The starting design is a 69-residue minibinder that rests its first and third helices against a contact-dependent growth inhibition system immunity protein from Nocardioidaceae.

Target: MARDRIQELPRKSLSQLEGDDWGDAPDGATPLIKKVHALRHKPVSDLSDEDLRLLLGQGEGLQWLVPIALERLELDPCASGDMAPGALREQVARVSAEYWQRHAAERTRLESVPGCDEE

Starting binder: MNKLMEGLTELELDAFYNIMEVMGKFKNDSDLVEYIINSDISEVTLPESLRRYFKRIQRKLRRARREAQ

Folding the sequences together gives this model.
């Protein structure tokens, strides 16, 4: 069930979905800049939980990545990537108020996800 | 750090300091903030890979300056 829903996601990258290829990272780029440039070429369905946490933290691709993150949290509220349990949920909750004003149904979905420590 | 920079993401802050290092002529972050706000990007000598970040940061800093007035 969960894997089938994930595989129904587009095989497109953020660069393709946005129609905006950022190209290679600049010379002397920090690890963060390099990672973001690389992740923008990865199909969104292939992004790991840590990849999602990182991109969401930078406010990148929200319209595409928030729905994906919500599906993963609905299956595992403790999803974290490489961080502490629940780190993905915390990152989604920190998405801008401007995004939530335009996406009220997704905000309701997030509010329905139990906290990582809940039974 | 300059208050106008508070709205920049970590990615944008990293790029800001990358630009500062590449250009090599600013005393501090406030000097670069003023330069970016007042620049015409067509007259700035900068690698193409950093021009995207420069434009993105310029837009945010100009917005922050307007909202502070």
């Amino acid at each position: 069930m969960a894997r089938d829903r994930i595989q129904e996601l587009p095989r497109k990258s953020l660069s393709q979905l946005e129609g905006d290829d950022w190209g290679d990272a600049p010379d002397g780029a920090t690890p963060l800049i390099k990672k973001v440039h690389a992740l923008r070429h990865k199909p969104v369905s292939d992004l790991s939980d840590e990849d999602l946490r990182l991109l969401l933290g930078q406010g990148e691709g929200l319209q595409w990545l928030v729905p994906i993150a919500l599906e993963r949290l609905e299956l595992d509220p403790c999803a974290s990537g490489d961080m502490a349990p629940g780190a993905l949920r915390e990152q989604v909750a920190r998405v801008s108020a401007e995004y939530w004003q335009r996406h009220a149904a997704e905000r309701t979905r997030l509010e329905s996800v139990p906290g990582c420590d809940e039974e | 750090m300059n208050k106008l920079m508070e709205g920049l993401t970590e990615l944008e802050l990293d790029a800001f300091y990358n630009i500062m290092e590449v250009m090599g002529k600013f005393k501090n972050d406030s000097d670069l903030v003023e330069y970016i706000i007042n620049s015409d990007i067509s007259e700035v000598t900068l690698p193409e890979s950093l021009r995207r970040y420069f434009k993105r940061i310029q837009r945010k800093l100009r917005r922050a300056r307007r909202e502070a007035q």

Around helix 1, binder T9, E10 and L11 gather at target Q58. L11 also lies against target L32, I33 and V36, and binder D14 hydrogen-bonds to target T30. On helix 3, binder S49 and L50 touch target P26, and binder Y53 hydrogen-bonds to target H37. Binder R52 and R56 form salt bridges with target D20 and E60, respectively.

All structures and effects here come from comparing computed models, with nothing measured. Each round mutates the binder and compares it with the reference, the best design so far.

Q: Would the E10M, L50I variant bind the target weaker than the starting design, or stronger?

A: Much weaker, the prediction says. E10 lay against target L32 and made a backbone hydrogen bond to target Q58, while M10 only grazes them. I50 still meets target P26, and a new bond from binder N18 to the target's G28 backbone does not compensate. The loss at position 10 is the likelier cause, though neither mutation is tested alone.

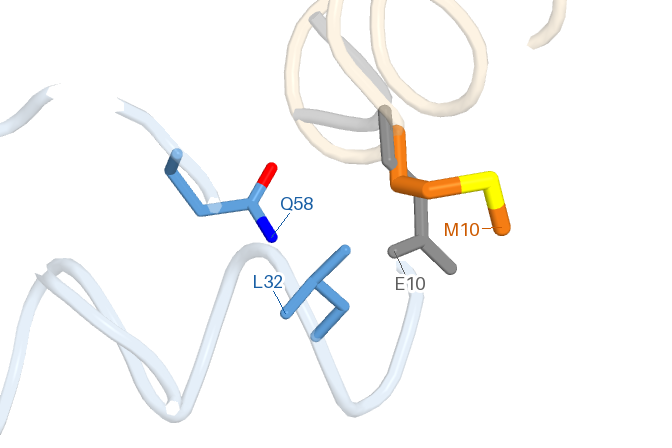
E10M beside target L32 and Q58, with the old side chain gray, the new one orange and target residues blue. Dashes in these pictures mark polar contacts in a single prediction; the text follows the consensus of the predictions, so the two can differ.

Q: Is predicted binding worse or better with L13I?

A: Better, and this becomes the reference. Neither side chain keeps contact with the target, but binder N18 gains a hydrogen bond to the backbone of target D27. The effect is probably indirect, perhaps a small adjustment of helix 1.

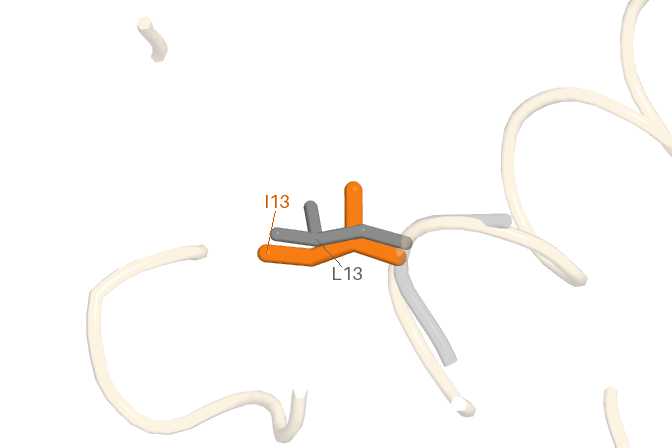
L13I, with no target residue near enough to draw.

Q: If the A15W, S49H variant were made, would it lose grip on the target?

A: Yes, its predicted grip loosens greatly, and the model cannot place it reliably. A15 just brushed target I33, and S49 sat against target P26. Both replacements are bulky rings, so crowding at either site is plausible.

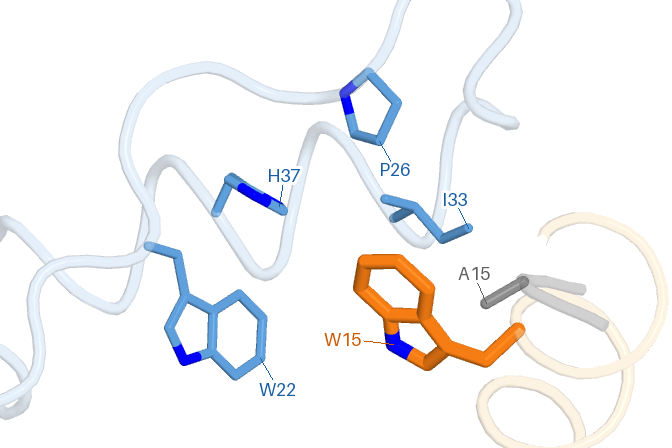
A15W near target W22, P26, I33 and H37.

Q: Is the T9V, A15Y, L50I, R52M variant a stronger or weaker binder than the reference?

A: Far weaker in the model, with no dependable placement. Methionine cannot reproduce R52's salt bridge to target D20, and tyrosine adds bulk beside target I33. With the contacts to target Q58 and P26 also altered, no single mutation can be blamed.

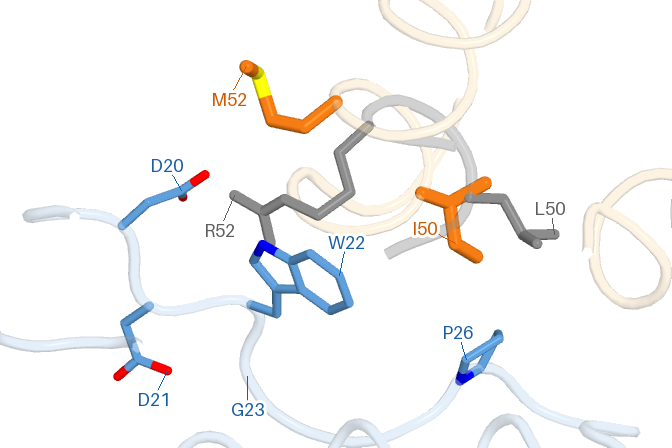
R52M and L50I laid onto the earlier pose, near target D20, W22 and P26.

Q: Would the E10L, L11D, D14Q, R63Q variant bind weaker than the reference, or stronger?

A: Most likely much weaker, and its computed position is uncertain. L11D brings a charge to the hydrophobic patch of target L32, I33 and V36, which should be costly. D14Q also changes the partner of target T30, and the other mutations may contribute.

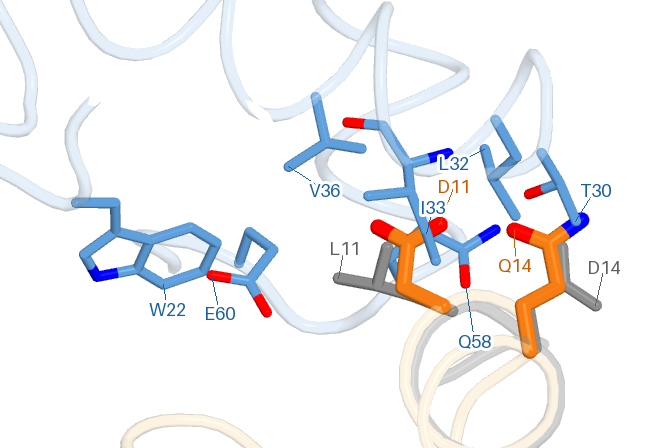
L11D and D14Q laid onto the earlier pose, near target T30, L32, I33 and V36.

Q: Is binding expected to be worse or better with D14A?

A: Worse. D14 hydrogen-bonded to target T30 and touched both T30 and I33, whereas alanine keeps only I33. This single mutation suggests that the carboxylate's bond to the threonine is useful.

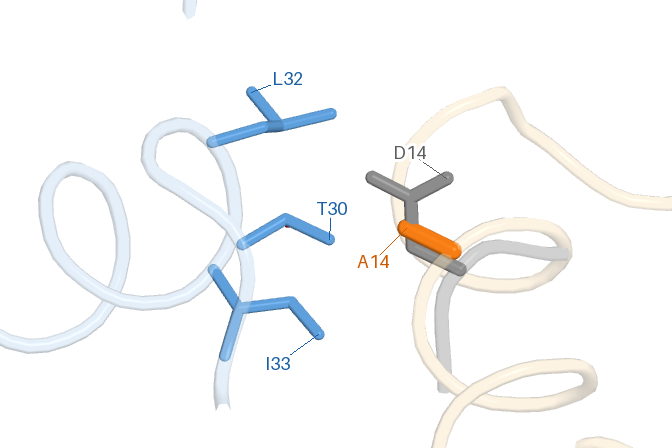
D14A beside target T30, L32 and I33.

Q: Would the N18S, S49N, L50F, R52E variant lose grip on the target?

A: Yes, badly, according to the model, which settles on no clear arrangement. R52E puts a negative charge opposite target D20, probably turning attraction into repulsion. The residues that met target P26 and D27 change too, so the causes cannot be separated.

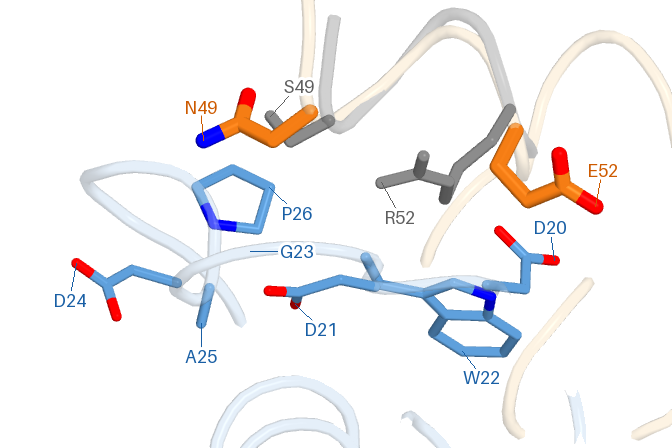
R52E and S49N near target D20, D21, W22 and P26.

Q: Is the E10Y, Y53H variant a stronger or weaker binder than the reference?

A: It is predicted to be far weaker, with no trustworthy fit. Y53 lay against target H37 and hydrogen-bonded to it, and a shorter histidine may not reach. A large ring at position 10 could also disturb the backbone bond to target Q58.

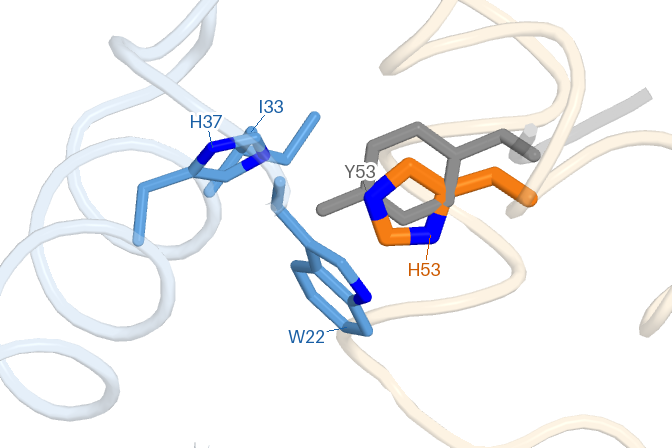
Y53H near target W22, I33 and H37.

Q: Would the R63K variant bind weaker than the reference, or stronger?

A: Probably neither, as the predictions are roughly equal. R63 only grazed target E98, and lysine makes no lasting contact. Binder E10 gains a hydrogen bond to target Q58 without evident benefit. The reference keeps R63.

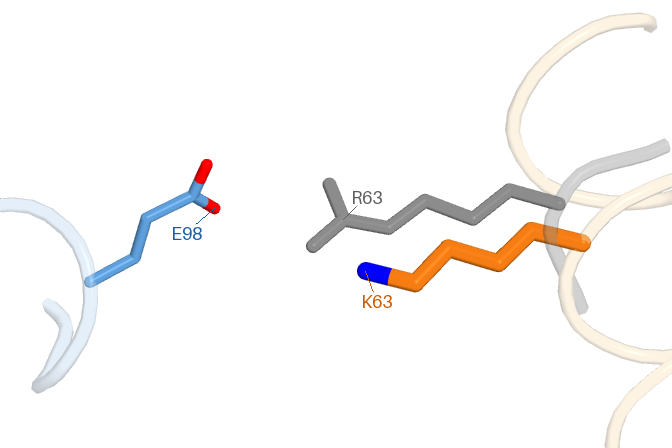
R63K near target E98.

Q: Is modelled binding worse or better with E10D and N18V?

A: Better, and both join L13I in the reference. The shorter D10 leaves target L32 but preserves the backbone bond to target Q58. V18 trades the bond to target D27 for light contact with target D27, G28, A29 and I33. A compact nonpolar group may suit that surface, but the contacts do not clearly explain the gain or say which mutation supplies it.

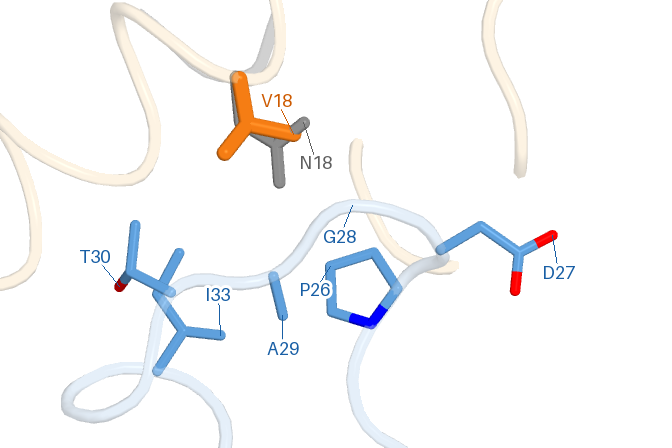
N18V near target D27, G28, A29 and I33.

Q: If the L11P, R52K variant were made, would it lose grip?

A: Yes, the expected loss is large, and no convincing complex emerges. Proline lacks the backbone NH that L11 may use to bond to target Q58, and offers less to the hydrophobic patch. Lysine keeps the charge facing target D20 but lacks arginine's flat tip for lying against target W22. Either could matter.

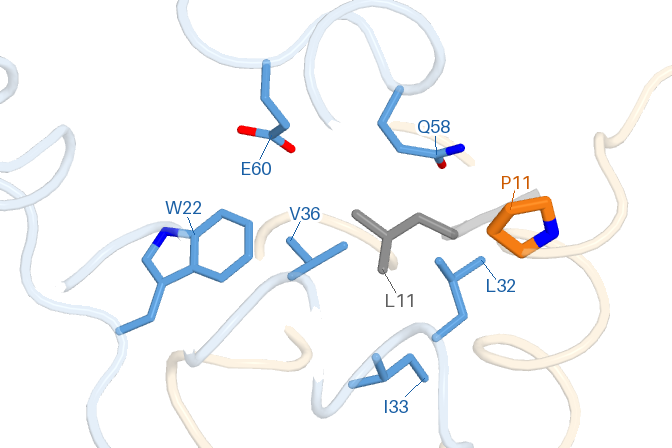
L11P near target L32, I33, V36 and Q58.

Q: Is the T9H, L11N, S49Y, Y53Q variant a stronger or weaker binder than the reference?

A: Much weaker by prediction, and its placement is unresolved. Polar asparagine replaces the leucine on the hydrophobic patch, glutamine removes the ring at target H37, and larger groups face target Q58 and P26. Both helices may lose their footing.

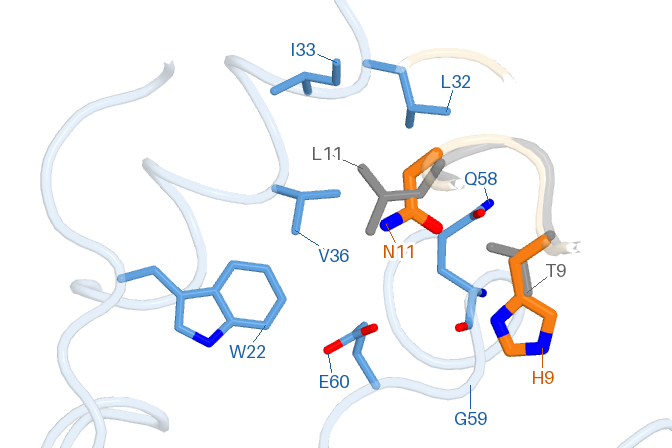
L11N and T9H laid onto the earlier pose, near target L32, I33, V36 and Q58.

Q: Would the L11I variant bind weaker than the reference, or stronger?

A: Far weaker, the model predicts. Yet isoleucine still touches target L32, I33, V36 and Q58 and keeps the backbone bond, so the contacts do not explain the drop. Branching closer to the backbone may fit less well, suggesting that shape matters here as well as hydrophobicity.

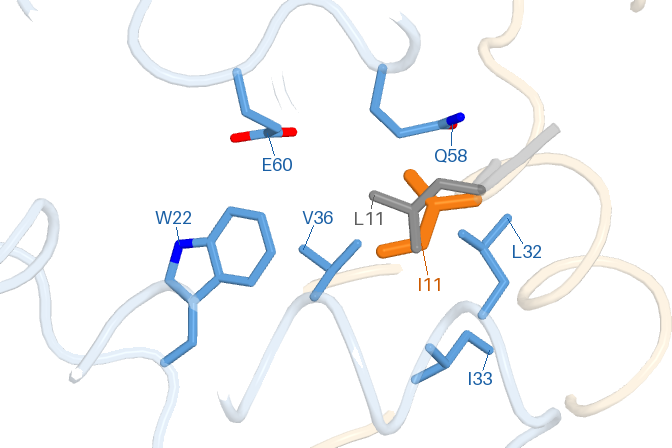
L11I near target L32, I33, V36 and Q58.

Q: Is predicted binding worse or better with R63K, now that D10 and V18 are present?

A: Neither; it is about unchanged, and the reference stays. Both side chains remain clear of the target, although binder L11 picks up contact with target W22. Position 63 appears peripheral.

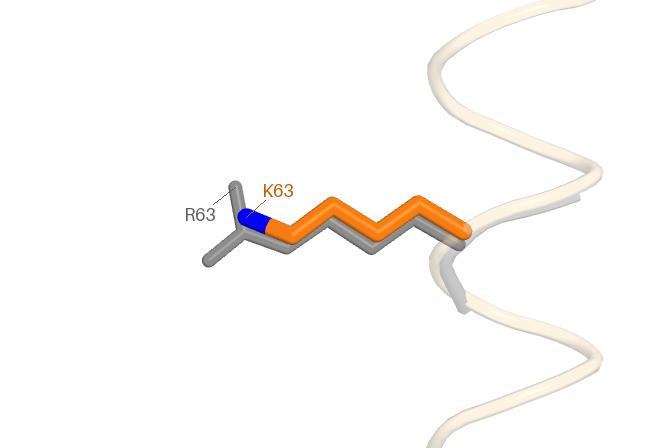
R63K, with no target residue within drawing range.

Q: Would the T9F, D10E, V18R, Y53F variant lose grip on the target?

A: Yes, its computed grip loosens sharply, and the binder shifts. F9 adds contact with target G59, and R18 bonds to the target's D27 backbone. However, E10 touches target L32 without the bond to Q58, and F53 meets target W22 and H37 but has no hydroxyl to bond with H37. The lost hydrogen bonds may outweigh the additions.

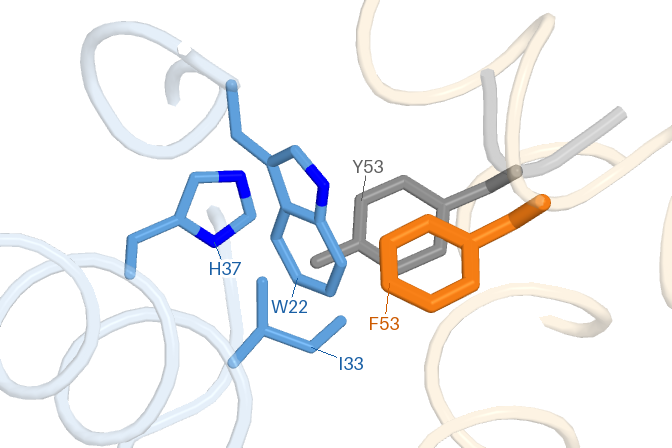
Y53F near target W22, I33 and H37.

Q: Is the R52S variant a stronger or weaker binder than the reference?

A: Far weaker in the prediction. R52 paired with target D20 and lay against target W22, while serine hardly reaches either. Binder Y53 gains contact with W22 but does not make up the loss. This isolated mutation points to a need for a long, positive side chain.

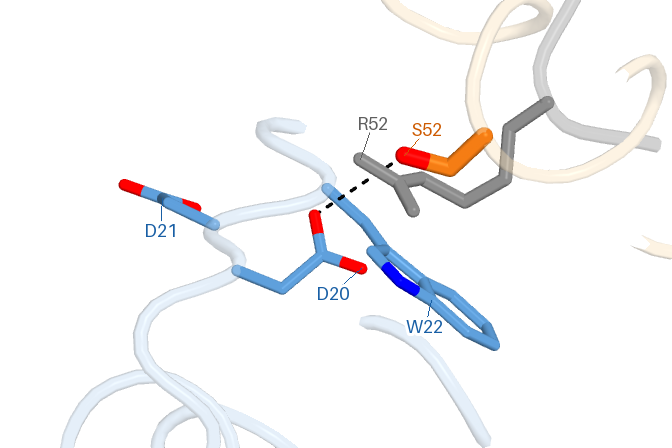
R52S beside target D20, D21 and W22.

Q: Would the T9V, V22A, N28T, L46I variant bind weaker than the reference, or stronger?

A: Stronger, most likely, so the model's new reference carries all four mutations. V9 rests on target Q58 as threonine did, with a methyl replacing the hydroxyl. Binder positions 22, 28 and 46 stay off the target, and binder L11 loses contact with target L32. The contacts do not account for the gain, and no one mutation can take credit.

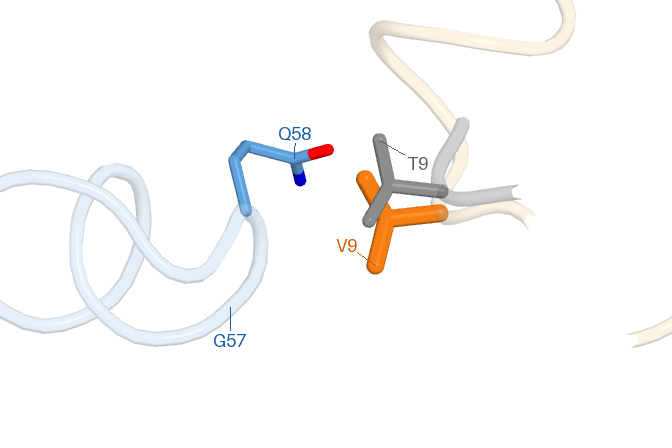
T9V beside target G57 and Q58.

That variant is the best overall, with a confidently modelled interface and predicted binding far better than the start. It carries T9V, E10D, L13I, N18V, V22A, N28T and L46I.

Final binder: MNKLMEGLVDLEIDAFYVIMEAMGKFKTDSDLVEYIINSDISEVTIPESLRRYFKRIQRKLRRARREAQ

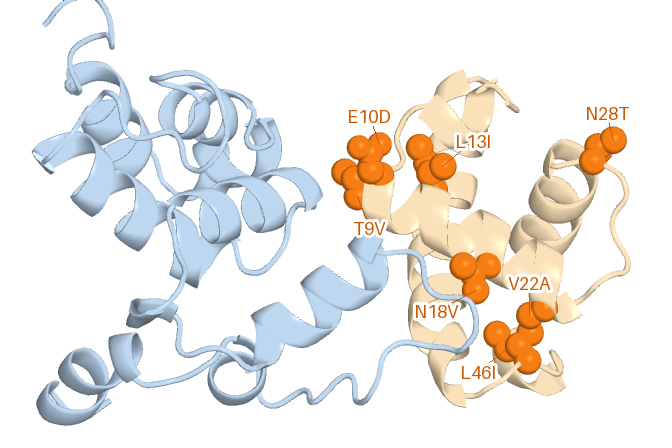
The final complex, with the target pale blue, the binder pale orange and side chains that differ from the start as orange spheres.

For this target, the predictions favor leucine at binder position 11, against target I33, V36 and Q58, and backbone bonds from binder positions 10 and 11 to Q58. Binder position 14 prefers aspartate to alanine for bonding to target T30. Compact V9, D10 and V18 suit the edges, though each was adopted alongside other mutations.

On helix 3, the models favor arginine at 52 for target D20 and W22, and probably tyrosine at 53 for target H37. The best design also retains binder S49 and L50 on target P26, and binder R56, never varied, paired with target E60.

The predictions argue against replacing binder L11, even with isoleucine, and against removing the charge and reach of binder R52. Bulky rings at binder positions 15 and 49 also look risky, although they appeared only in combinations.